# Editing an Antibody Fv Against a C_GCAxxG_C_C Family Protein

The target was a C_GCAxxG_C_C family protein from Thermodesulfobacteriota, or possibly one domain of it.

Target sequence: MPVRSAVHSYTNERLNCAQSILKAFKERNDISSDEISAARKLGGGKADNGTCGALHSALRLLDDPEKKESVRKSFVEVAGSEQCREIRAQNLISCLQCVEVAARFLDKTDR

Starting Fv: VH: DVQLQESGPGLVKPSQSLSLTCSVTGYSISSGGLWNWIRQFPGNKLEWMGYIGYNGKTKYNPSLKNRVSITRDTSKNQFFLKLNSVTAEDTARYYCTRVEQLKFYWGQGTLVTVSA VL: DIVMTQSQKFMSTSVGDRVSITCKASQNIILLLAWYQQKPGQSPKLLIYSASNRFTGVPDRFTGSGSGTDFTLTINNMKSEDLADYFCQQLLRRPTTFGAGTKLELK

The site comprised a loop, Asn91 to Ser94, and helical surfaces bearing Glu77, Val78, Ala89, Gln90 and several residues from Gln97 to Lys108. All structures and outcomes described here were model predictions, not experimental results.

Binder residues are marked HC (heavy chain) or LC (light chain), and unmarked residues belong to the target. Numbering runs sequentially along each chain rather than following an antibody scheme.

## 1. HC Leu34→Arg/Asn55→Phe

In the starting design, HC Leu34 rested against Gln90 and Leu92, while HC Asn55 had no stable partner. Predicted binding with these edits worsened sharply. HC Arg34 kept only Leu92, and HC Phe55 found no lasting contact, although HC Gln101 gained Ile93. A long, charged side chain may have suited the hydrophobic Leu92 poorly, but either edit could have been responsible.

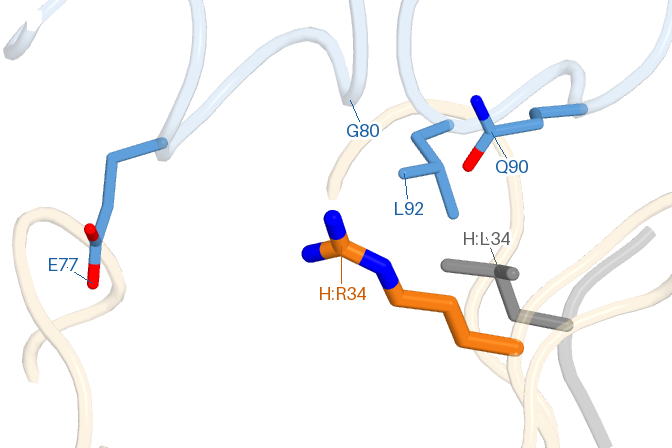
HC Leu34→Arg, with the old side chain gray, the new one orange, and target Glu77, Gly80, Gln90 and Leu92 blue. In every panel, a dashed line is a polar contact in that particular model; the text follows the consensus of the predictions, so the two can differ.

## 2. LC Tyr49→Leu/Arg93→Asp

The framework residue LC Tyr49 grazed Gln97, and LC Arg93 lightly touched Ser74 and Glu77. This variant's engagement with the target likely faded severely. The model could not place it reliably. Aspartate may have repelled Glu77, or the tyrosine may have supported neighboring binder loops.

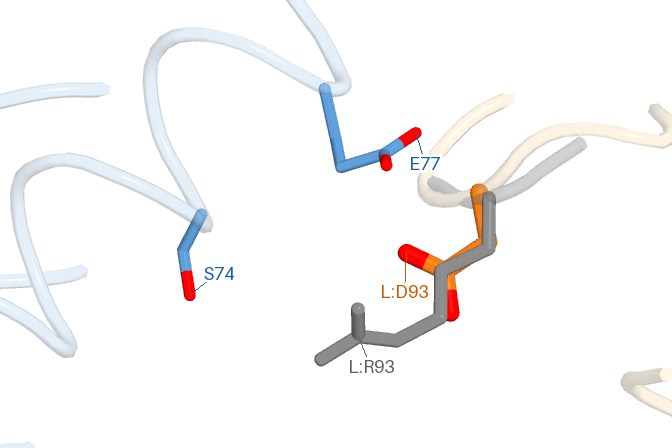
LC Arg93→Asp with target Ser74 and Glu77.

## 3. HC Gly33→Ser/LC Asn28→Val

HC Gly33 formed backbone hydrogen bonds with Ala89 and Gln90, and LC Asn28 brushed Lys108. Basically, the pair pushed predicted binding downward. HC Ser33 kept only the Gln90 bond, and LC Val28 made no steady contact. Serine may have restricted a backbone shape that glycine allowed, though its effect was not isolated.

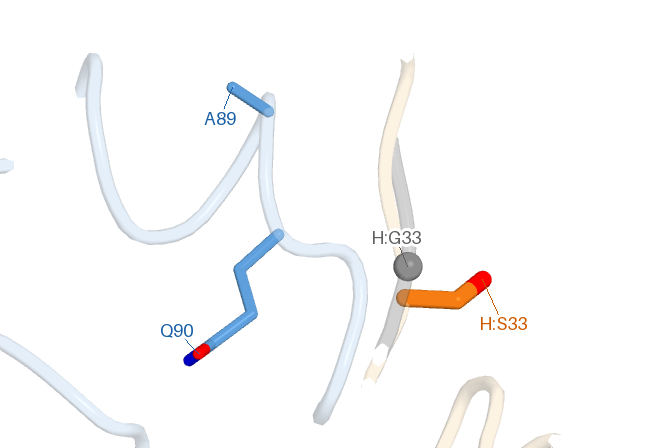
HC Gly33→Ser with target Ala89 and Gln90.

## 4. HC Gly33→Thr/LC Asn28→Ala/Leu31→Phe/Leu32→Tyr

This candidate changed the same two positions, plus LC Leu31, which lay against Glu100 and Arg104, and LC Leu32, which met Val78. Modelled binding worsened greatly, and no dependable pose emerged. Two aromatic rings may have crowded surfaces that accommodated leucine.

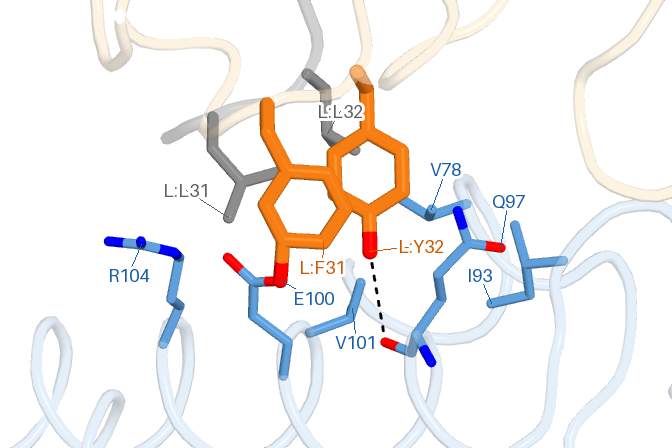
LC Leu31→Phe/Leu32→Tyr with target residues including Val78, Glu100 and Arg104.

## 5. HC Leu34→Gln/Gln101→Ala

HC Leu34 contacted Gln90 and Leu92. HC Gln101 made backbone-mediated hydrogen bonds with Asn91, Leu92 and Gln97, bonded again to Asn91 and leaned on Ser94. The variant's predicted engagement remained steady, so the starting design stayed the current lead.

HC Gln34 hydrogen-bonded to Gln90 and still met Leu92, while HC Ala101 retained only the backbone-mediated bonds. Those bonds may have mattered more than the side chain, or the new Gln90 bond may have offset a loss.

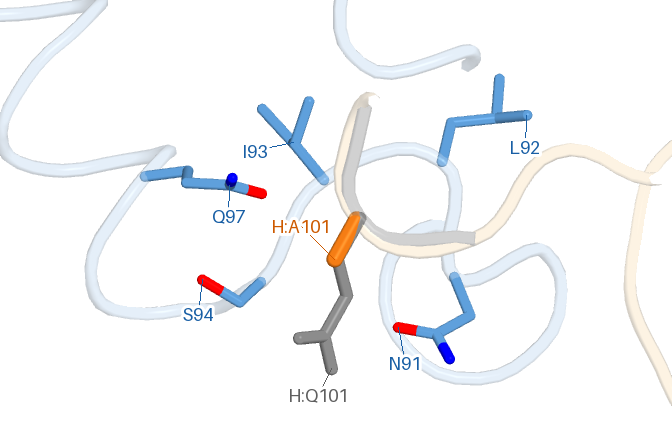
HC Gln101→Ala with target Asn91 to Ser94 and Gln97.

## 6. HC Glu100→Tyr/LC Asn28→Trp

HC Glu100 skimmed Asn91 and Leu92, as LC Asn28 did Lys108. The edits moved predicted binding essentially nowhere and were dropped. HC Tyr100 settled against Asn91, LC Trp28 covered Phe105 and Lys108, and LC Leu92 gained Val78. The extra contacts did not explain the flat result.

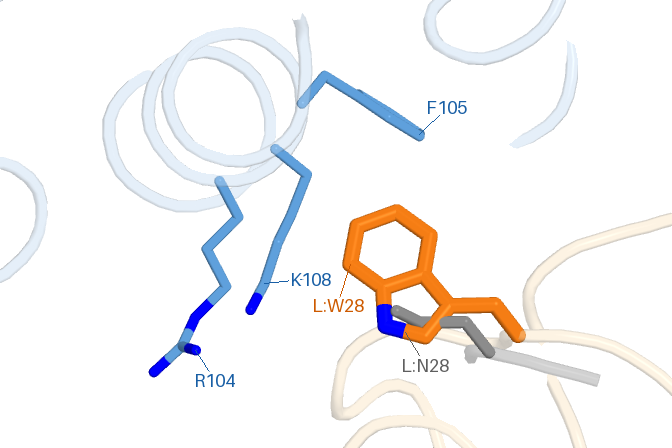
LC Asn28→Trp with target Arg104, Phe105 and Lys108.

## 7. HC Tyr54→Leu/LC Leu92→Ile

HC Tyr54 lay over Ala89 and Gln90, and LC Leu92 met Phe105. Predicted binding with these edits improved, making this candidate the current lead. Both replacements kept their partners, and HC Leu54 added a backbone-mediated hydrogen bond with Gln90. The reshaped hydrophobic side chains may have seated better, but neither could be credited alone.

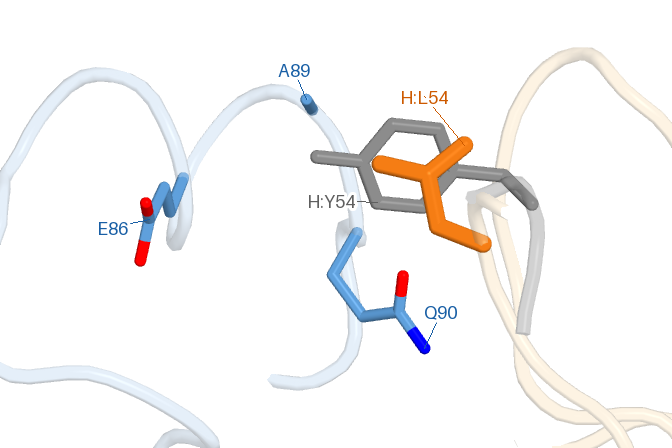
HC Tyr54→Leu with target Glu86, Ala89 and Gln90.

## 8. HC Lys59→Arg/LC Leu31→Ser/Arg93→Thr/Arg94→Tyr

In the current lead, HC Lys59 had no stable contact, and LC Leu31 touched Glu100 and Arg104. LC Arg93 rested on Glu77, which LC Arg94 held through hydrogen bonds and a salt bridge. The variant's engagement intensified in the model, and all four edits were carried forward.

HC Arg59 now supplied the Glu77 salt bridge, LC Thr93 hydrogen-bonded to that glutamate, and LC Tyr94 kept a backbone-mediated bond to it. LC Ser31 hydrogen-bonded to Arg104, while HC Leu102 lost a contact with Ile93. Better-placed polar partners for two charged target residues plausibly produced the gain.

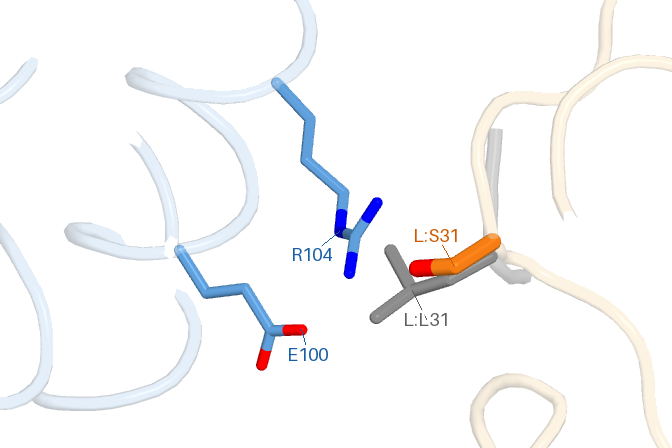
LC Leu31→Ser with target Glu100 and Arg104.

## 9. HC Gln101→Asn/Leu102→Ser

HC Gln101 engaged Asn91, Leu92, Ser94 and Gln97. HC Leu102 paired its backbone with Leu92 and pressed against Gln97. Shortening both pushed predicted binding steeply downward, leaving no trustworthy pose. Since alanine had been tolerated at HC position 101 in candidate 5, loss of the leucine's hydrophobic bulk seemed the likelier cause.

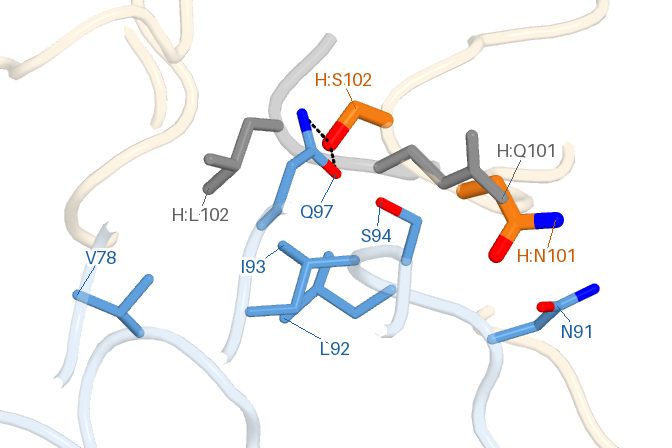
HC Gln101→Asn/Leu102→Ser with target Val78, Asn91 to Ser94 and Gln97.

## 10. HC Gly33→Arg/Leu102→Lys

HC Gly33 now bonded only to the Gln90 backbone, and HC Leu102 still met Leu92 and Gln97. Computed binding with these edits worsened drastically, and the placement became uncertain. Burying lysine's charge near Val78 and Ile93 could have been costly, as could fitting arginine into a glycine's space.

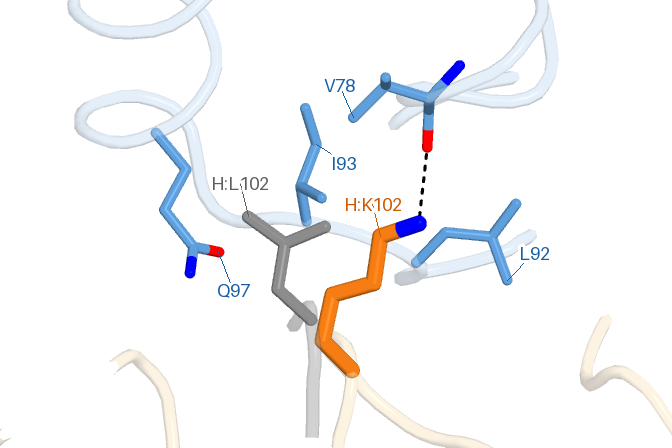
HC Leu102→Lys with target Val78, Leu92, Ile93 and Gln97.

## 11. HC Leu34→Phe/LC Tyr49→Arg/Thr93→Ile/Tyr94→Trp

HC Leu34 sat against Leu92, LC Tyr49 grazed Gln97, and LC Thr93 and LC Tyr94 bonded to Glu77. This variant's engagement was predicted to fade severely, and no reliable complex resulted. Isoleucine lacks threonine's hydrogen-bonding hydroxyl, and the larger rings may have crowded the interface, but the four effects could not be separated.

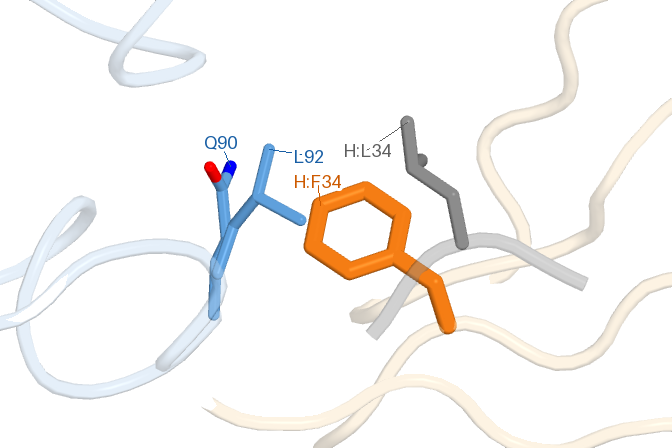
HC Leu34→Phe with target Gln90 and Leu92.

## 12. HC Leu54→Ser/Leu102→Tyr/LC Asn28→Leu/Ile92→Asn

HC Leu54 covered Ala89 and Gln90, HC Leu102 met Leu92 and Gln97, LC Asn28 rested on Lys108, and LC Ile92 touched Phe105. Together, the edits drove expected binding far downward. With no credible pose, the cause remained uncertain. Two aliphatic contacts had become small and polar, and tyrosine may have been too large at HC position 102.

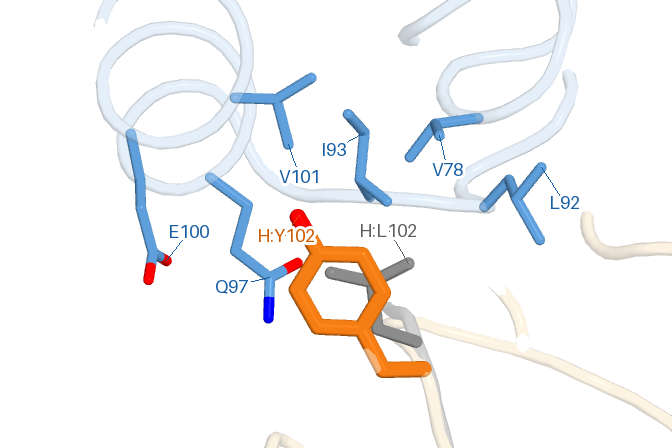
HC Leu102→Tyr with target residues including Val78, Ile93, Gln97 and Val101.

## 13. HC Gly32→Glu/Leu34→Trp/LC Leu91→Ser/Thr93→Ser

HC Gly32 brushed Ala89 and Gln90, HC Leu34 met Leu92, LC Leu91 skimmed Val78, and LC Thr93 bonded to Glu77. Predicted binding with this set worsened greatly.

HC Trp34 reached Gly80, Gln90 and Leu92, but the Fv shifted, and the other three new residues made only glancing contacts. Although HC Leu102 gained packing against Leu92, both it and HC Gln101 lost Gln97, and LC Ile30 lost Phe105. The bulky indole may have levered the binder out of position.

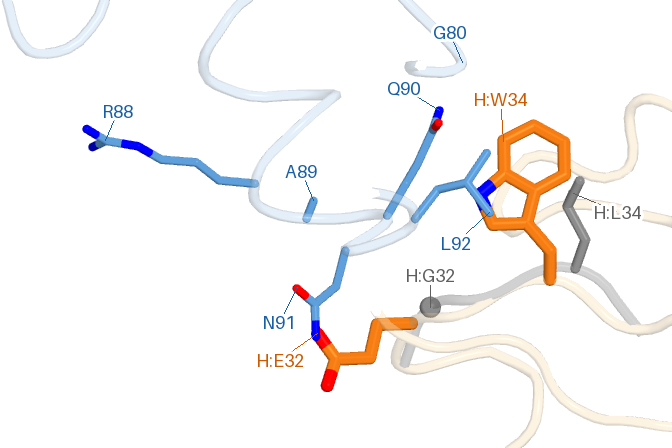
HC Gly32→Glu/Leu34→Trp with target Gly80 and Arg88 to Leu92.

## 14. HC Gly33→Val/LC Asn28→Gly

HC Gly33 bonded to the Gln90 backbone, and LC Asn28 lay against Lys108. The variant's modelled engagement remained about steady, and the current lead was retained. HC Val33 preserved the bond, while LC Gly28 scarcely reached Lys108. Glycine therefore seemed dispensable at HC position 33 in this background, perhaps because the Ala89 bond was already absent.

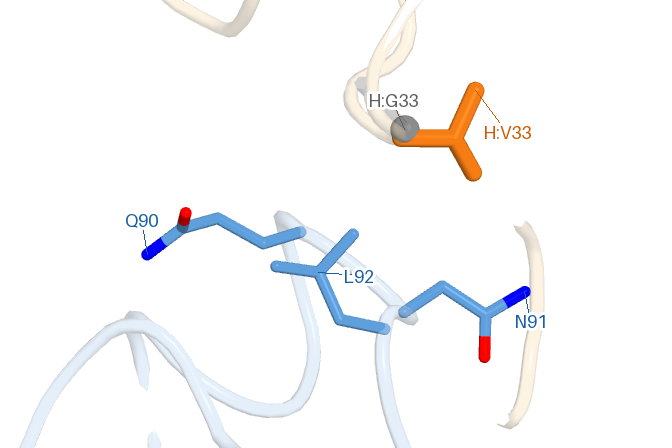
HC Gly33→Val with target Gln90, Asn91 and Leu92.

## 15. HC Gly53→Asn/Val99→Leu

HC Gly53 had no lasting target contact, and HC Val99 only grazed Leu92. Basically, these edits pushed predicted binding upward, and both were kept. Neither new residue gained a partner, but HC Leu102 recovered its contact with Ile93. Direct contacts did not explain the gain, which may have come from better internal support of the binder's loops.

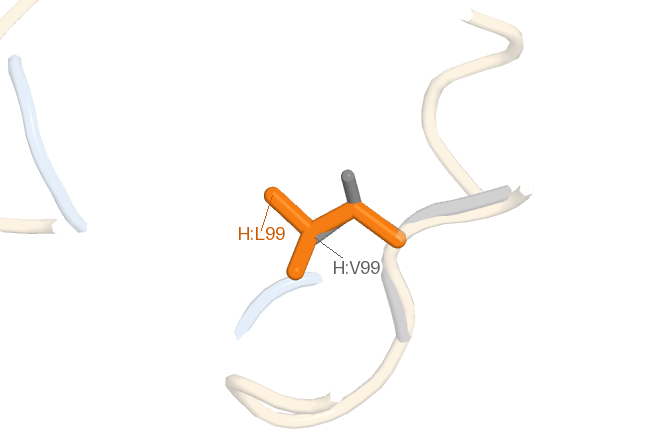
HC Val99→Leu, with no target residue near enough to be drawn.

## What the target wants from a binder

Candidate 15 was the best design, combining its own edits with those of candidates 7 and 8. Its interface was modelled with confidence, and its predicted binding was far better than the starting design's.

Final Fv: VH: DVQLQESGPGLVKPSQSLSLTCSVTGYSISSGGLWNWIRQFPGNKLEWMGYINLNGKTRYNPSLKNRVSITRDTSKNQFFLKLNSVTAEDTARYYCTRLEQLKFYWGQGTLVTVSA VL: DIVMTQSQKFMSTSVGDRVSITCKASQNIISLLAWYQQKPGQSPKLLIYSASNRFTGVPDRFTGSGSGTDFTLTINNMKSEDLADYFCQQLITYPTTFGAGTKLELK

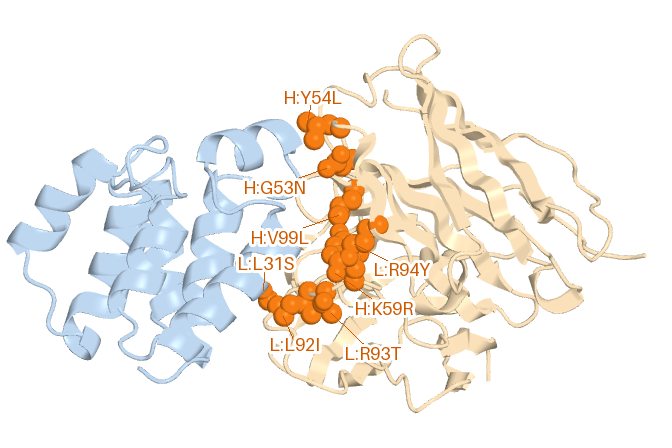
The final complex, with the target pale blue, the binder pale orange and side chains that differ from the start as orange spheres.

The predictions favored backbone pairing of HC Gln101 and HC Leu102 with the target loop at Asn91 and Leu92, and of HC position 33 with Gln90. Medium-sized aliphatic side chains surrounded these bonds: HC Leu102 on Ile93 and Gln97, HC Leu34 on Leu92, and HC Leu54 on Ala89 and Gln90. Similarly, LC Leu32 met Val78, and LC Ile30 and LC Ile92 met Phe105. The favored polar partners were HC Arg59 and LC Thr93 for Glu77, and LC Ser31 for Arg104. The HC Asn53 and HC Leu99 pair appeared to help indirectly.

The predictions disfavored candidates with serine, lysine or tyrosine at HC position 102, or arginine or large rings at HC position 34, where glutamine was tolerated. Candidates with paired aromatics at LC positions 31 and 32, aspartate near Glu77, or a replacement for LC Tyr49 also fared poorly. Because every candidate combined edits, these preferences remained inferences, but they pointed toward preserving the backbone pairing and matching side-chain size and polarity rather than simply adding contacts.